The starting nanobody sits on a Streptomyces PASTA domain-containing protein mainly through CDR2, which lies against a helix, while CDR3 reaches a neighbouring loop and strand.

Target: MRTRTTAIVTAGLLLTTLTACGSSDKEDTKVDTPKPPAYTVANKKEKTKTGSADLVIPNATVAGAKAAIQDYAKTIDGLLNYSITVVRSNADKTYVCRGEWVKDEQAAEIYTGGRITSDTWPALDMNCPDPKGS

Starting binder: QVQLVESGGALVQPGGSLRLSCAASGFTFSKFVFRWYRQAPGKEREWVATISRGGKYIAYEDSVKGRFTISRDDARNTVYLQMNSLKPEDTAVYYCAKVNFDAGNLDLSYSWGQGTQVTVSS

The predicted pose of the binder on its target:
Amino acid sequence: MRTRTTAIVTAGLLLTTLTACGSSDKEDTKVDTPKPPAYTVANKKEKTKTGSADLVIPNATVAGAKAAIQDYAKTIDGLLNYSITVVRSNADKTYVCRGEWVKDEQAAEIYTGGRITSDTWPALDMNCPDPKGS
Amino acid sequence: QVQLVESGGALVQPGGSLRLSCAASGFTFSKFVFRWYRQAPGKEREWVATISRGGKYIAYEDSVKGRFTISRDDARNTVYLQMNSLKPEDTAVYYCAKVNFDAGNLDLSYSWGQGTQVTVSS
């Protein structure tokens, strides 16, 4: 009379499948960029090597302004330096955030006097003084 | 108290050479980017050359590349513009400019010198 079915209940192996629950997915590049709010491009000025534009975002937050600047910066082509300013309206000259984009170390030295430094290029330096919402 | 004083402008024949100097005082010279500009009669002031801090990076307007050389001597607080193979179209008042750090704006702020006249005529 020996009914020792040693059922190796590999139920513990079900716990190992829990470790596969997407812990490696958090490093996916498609998660590291928030979706930007809708914005309108205004006052766009581009010269041979430099450019500037305003991004108009009604009711902008600082986080939304940063995301919009990052999104807009992806469209910069053939330039060395670019100034991107987020405002809530064209009538309001107070800005939420300003991004200064430089292609490389040479552009940073020439156009910013070396104020912008980076380990990777292009670089985007942001200043978001937003004088607080009421 | 910021002063920039250009010198070395003269009348020269086409093909000639001149060296312009810009003596600076009233600020920490080594912390700043410098540019040369020129203004011909009846024209707007135009950019000629830029030199970064420590001289690591240099840029030129296309019509002067290979003929003009910008340099700086931080020990003497001086910026230079060596101009070779001069042409009548190089005739202008030449200005030294200290770049002030409203950086990344197309409308950069500058401190200017009084200028020095260069005339290229046969």

Numbering is sequential along each chain and follows no antibody scheme. Binder R53 and K56 form salt bridges with target E109 and E105, respectively, and binder T50, S52 and Y57 rest on the same helix. In CDR3, F101 covers target T112 and G113. All structures and binding effects described here are computed predictions rather than measurements.

## Design 1: N105Q and L106F

Swapping N105Q and L106F together in CDR3 gives stronger predicted binding. Binder N105 has no stable partner, and Q105 only grazes target R98. Binder L106 rests on target S52, whereas F106 lies against target S83.

Elsewhere, binder R35 gains a hydrogen bond to the target I110 backbone, and framework K65 comes near target K49, a potentially repulsive pairing. The larger aromatic side chain may seat the loop better, but neither swap is tested alone. Both enter the template, the best design so far, on which each following design is built.

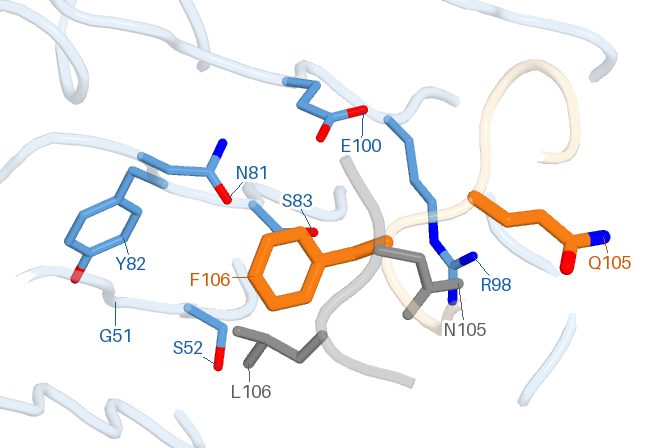
N105Q and L106F near target S52, S83, R98 and E100, with old side chains gray, new ones orange and target residues blue. The close-ups each come from a single predicted structure, whose polar contacts are dashed; the text follows the consensus of the predictions, so the two can differ.

## Design 2: R53S and G104E

Combining R53S in CDR2 with G104E in CDR3 brings a large predicted loss. In the template, R53 pairs with target E109 and hydrogen-bonds to the target G113 backbone, while binder G104 makes only glancing contacts. The variant cannot be placed reliably. Serine cannot supply the salt bridge, which is a plausible cause, though the added glutamate may contribute.

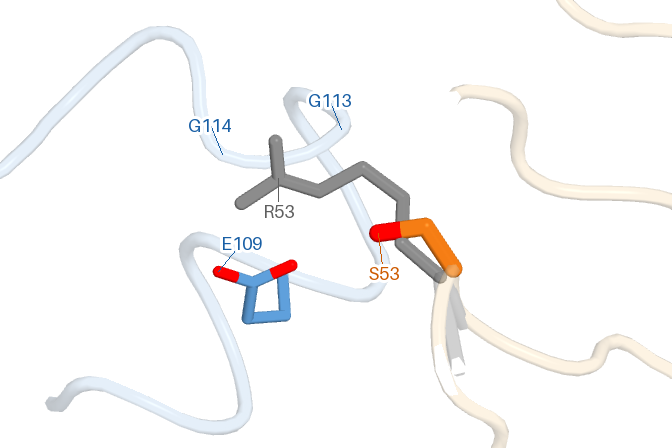
R53S overlaid on the template pose, beside target E109, G113 and G114.

## Design 3: V33K

With V33K in CDR1, predicted affinity is far lower. The valine lightly brushes target E109, I110 and G113, and the lysine variant has no dependable pose. A positive charge near E109 might look attractive, but there is probably too little room for a long side chain that needs water or a well-placed partner.

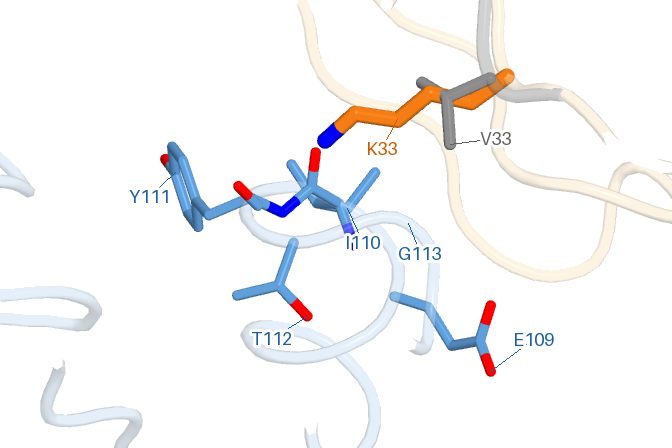
V33K overlaid on the template pose, next to target E109 through G113.

## Design 4: R53G and I58V

The CDR2 pair R53G and I58V is expected to make a much weaker binder. Glycine removes the side chain that engages target E109, and no convincing pose emerges. Binder I58 only skims target Q106 and I110, so losing the arginine is the likelier cause, although R53 is again changed alongside another residue.

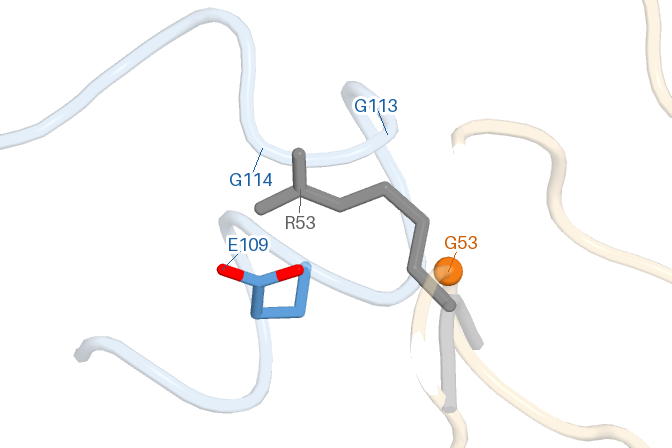
R53G with target E109, G113 and G114.

## Design 5: F101T

F101T in CDR3 yields a predicted gain. The phenylalanine lies across target Y111, T112 and G113, while the smaller threonine sits against G113 and R115. Binder V33 now meets target G113, binder L108 meets target T112, and binder F106 trades target S83 for N127. Binder R53 gives up its hydrogen bond to G113.

Removing the ring seems to let the surrounding residues settle onto the target. T101 joins the template.

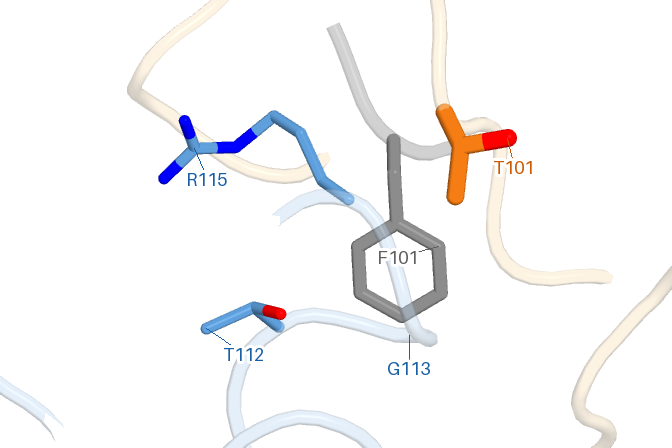
F101T against target T112, G113 and R115, with the old binder overlaid on the new pose.

## Design 6: I58T

Predicted affinity is higher with I58T in CDR2. Both side chains are peripheral: isoleucine grazes target I110, and threonine grazes Q106 and I110. Binder R53 adds a backbone hydrogen bond with target E109, so the benefit may come indirectly, through how CDR2 sits. T58 is carried forward.

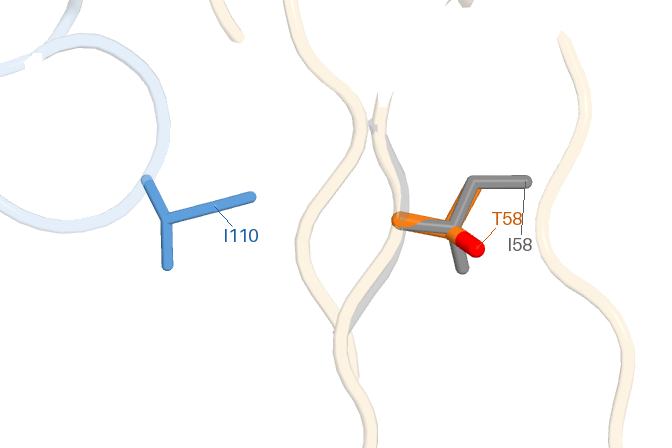
I58T beside target I110.

## Design 7: G104N

G104N in CDR3 leaves predicted binding about the same. Either residue makes only marginal contact with target N127. Neighbouring binder Q105 loses a backbone hydrogen bond to target R115, apparently at little net cost. The template keeps glycine.

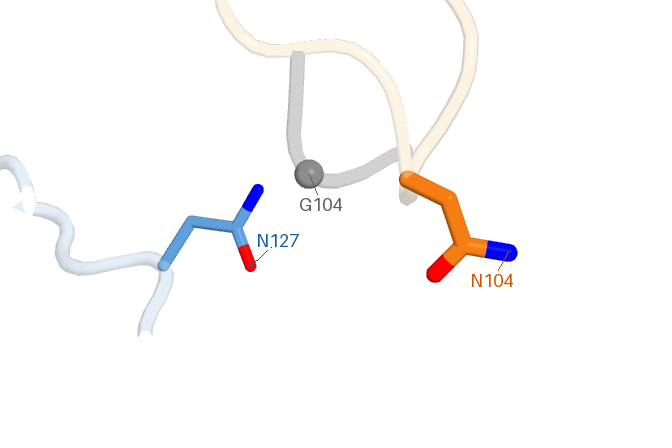
G104N beside target N127.

## Design 8: R35D

R35D in CDR1 weakens predicted binding. Arginine hydrogen-bonds to the target I110 backbone, whereas aspartate finds no lasting contact. Backbone carbonyls near the end of a helix are good acceptors, and a short, negative side chain has neither the reach nor the donor groups to use them.

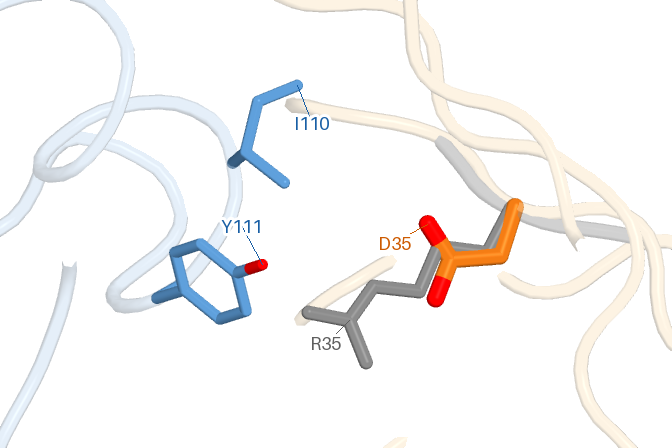
R35D near target I110 and Y111.

## Design 9: Q105S

After Q105S in CDR3, predicted affinity is essentially unchanged. Glutamine and serine both make the backbone hydrogen bond with target R115, which suggests the side chain's length matters little here. Q105 stays.

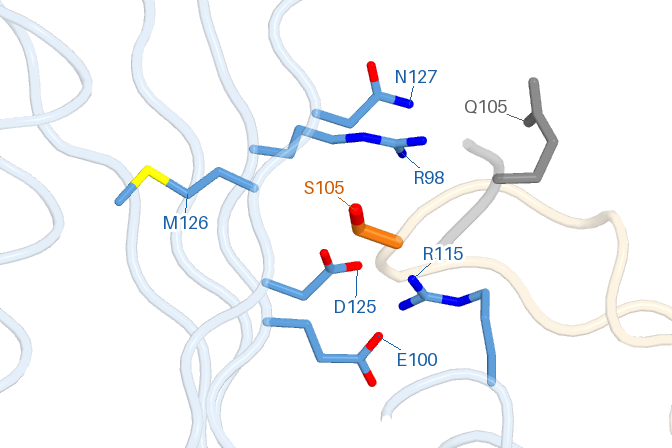
Q105S among target R98, E100, R115 and D125 through N127.

## Design 10: S52H

S52H in CDR2 produces a large predicted loss. The binder's small serine tucks against target E109, and the histidine variant has no trustworthy placement. An imidazole ring probably crowds the helix, right beside the salt bridge made by binder R53.

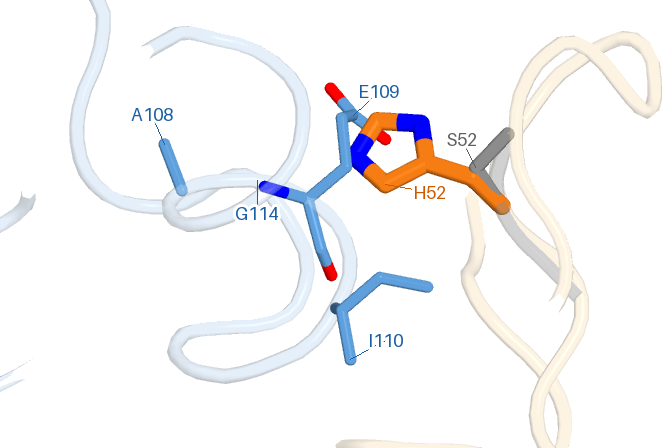
Binder S52H overlaid on the template pose, with target A108, E109, I110 and G114.

## Design 11: R35S

The R35S design is expected to be a weaker binder. The hydrogen bond to target I110 disappears with nothing to replace it, and binder R53 loses its backbone hydrogen bond with target E109. Since neutral serine also fares worse, aspartate's charge is unlikely to be the whole explanation in design 8. Both lack arginine's long reach to the target backbone.

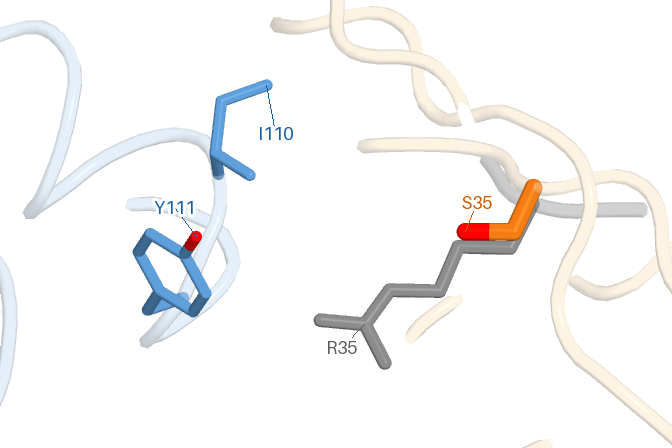
R35S near target I110 and Y111.

## Design 12: R35K and Y57G

Predicted binding is far weaker when R35K in CDR1 accompanies Y57G in CDR2. In the template, Y57 lies along target E105, Q106 and E109 and hydrogen-bonds to E105. Glycine offers none of that surface, and lysine, although positive, may not reproduce arginine's bond to target I110. The variant's pose is uncertain, and the two effects cannot be separated.

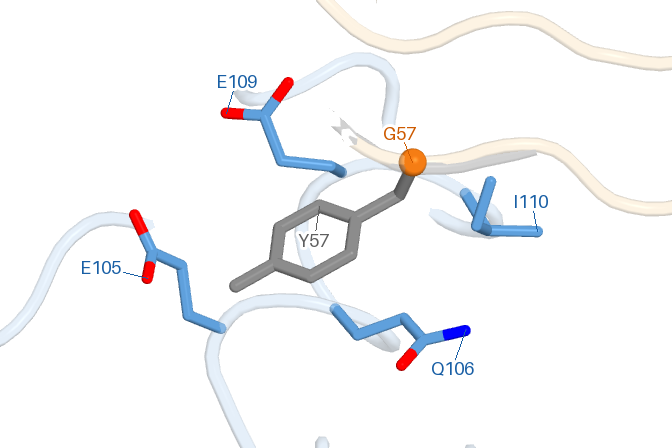
Y57G overlaid on the template pose, along target E105, Q106, E109 and I110.

## Design 13: L108Y

L108Y in CDR3 lowers predicted affinity sharply. Tyrosine keeps leucine's contact with target T112 and even adds a hydrogen bond to its backbone, while binder R53 loses its backbone bond with target E109. These contacts do not readily explain so large a drop, though the bulkier ring may disturb the overall fit.

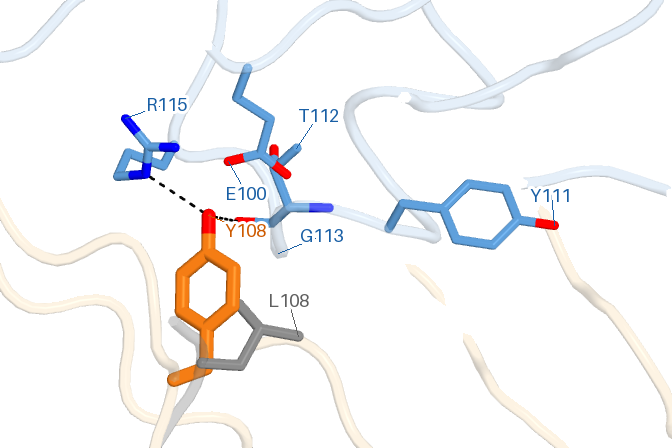
L108Y among target E100, Y111, T112, G113 and R115.

## Design 14: A103P

With A103P in CDR3, predicted binding is stronger. Neither alanine nor proline touches the target consistently, so direct contacts do not account for it. Proline restricts backbone rotation and may hold the loop in a shape that suits the site. P103 enters the template.

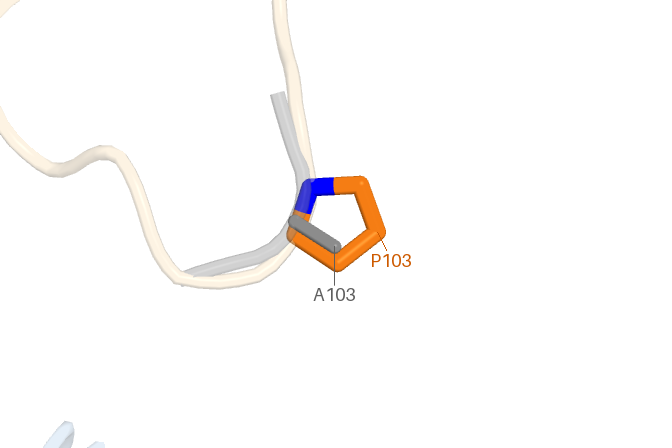
A103P, with no target residue close enough to be drawn.

## Design 15: G104N

Repeating G104N, now next to P103, makes no appreciable difference to predicted binding. In this template, glycine forms a backbone hydrogen bond with target N127, which asparagine merely brushes. That bond appears to add little on balance, and G104 is retained.

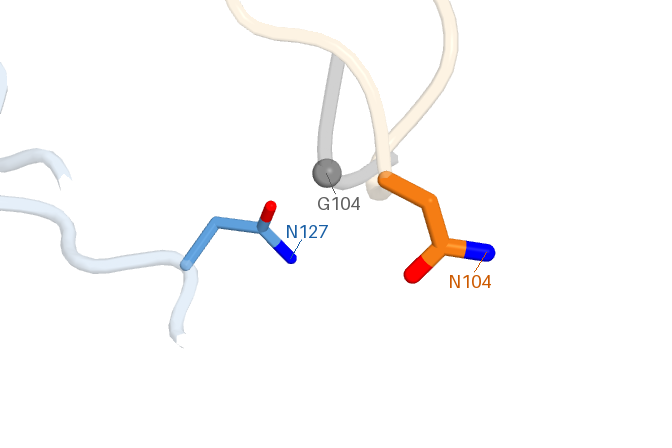
G104N in the proline-containing template, beside target N127.

## What the predictions favor

The best overall is design 14, which carries F101T, A103P, N105Q and L106F in CDR3 and I58T in CDR2. Its predicted binding is far stronger than that of the starting design, and its interface is modelled with confidence.

Final binder: QVQLVESGGALVQPGGSLRLSCAASGFTFSKFVFRWYRQAPGKEREWVATISRGGKYTAYEDSVKGRFTISRDDARNTVYLQMNSLKPEDTAVYYCAKVNTDPGQFDLSYSWGQGTQVTVSS

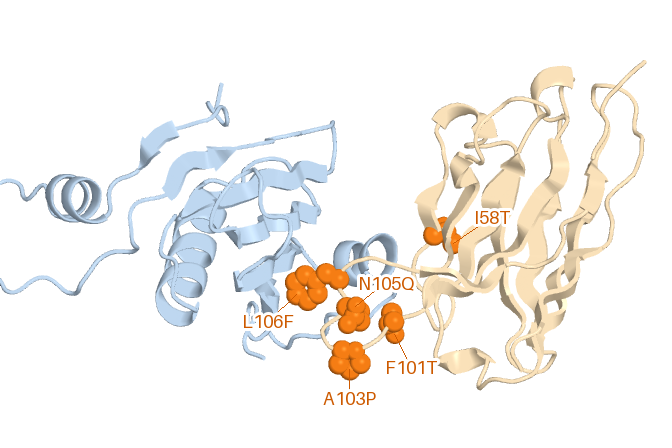
The final complex, with the target pale blue, the binder pale orange and side chains that differ from the start as orange spheres.

Along the target's acidic helix, the predictions favor positive side chains at binder 53 and 56 to pair with target E109 and E105, plus a tyrosine at binder 57 to lie across it. They also favor arginine at binder 35, long enough to donate a hydrogen bond to the target I110 backbone.

Where the binder approaches target E109 through R115, small or moderate side chains do best among those tried: binder V33, S52, T101 and L108. On the target's strands, the final model spreads aromatic binder F106 over target R98 through E100 and D125 through N127, and pairs binder D107 with target R98. Binder T58 and P103 appear to help indirectly, while positions 104 and 105 tolerate the neutral polar swaps tested alone.

The predictions argue against shortening binder R35, adding bulk at binder 33, 52 or 108, and, on the evidence of paired swaps, stripping away R53 or Y57.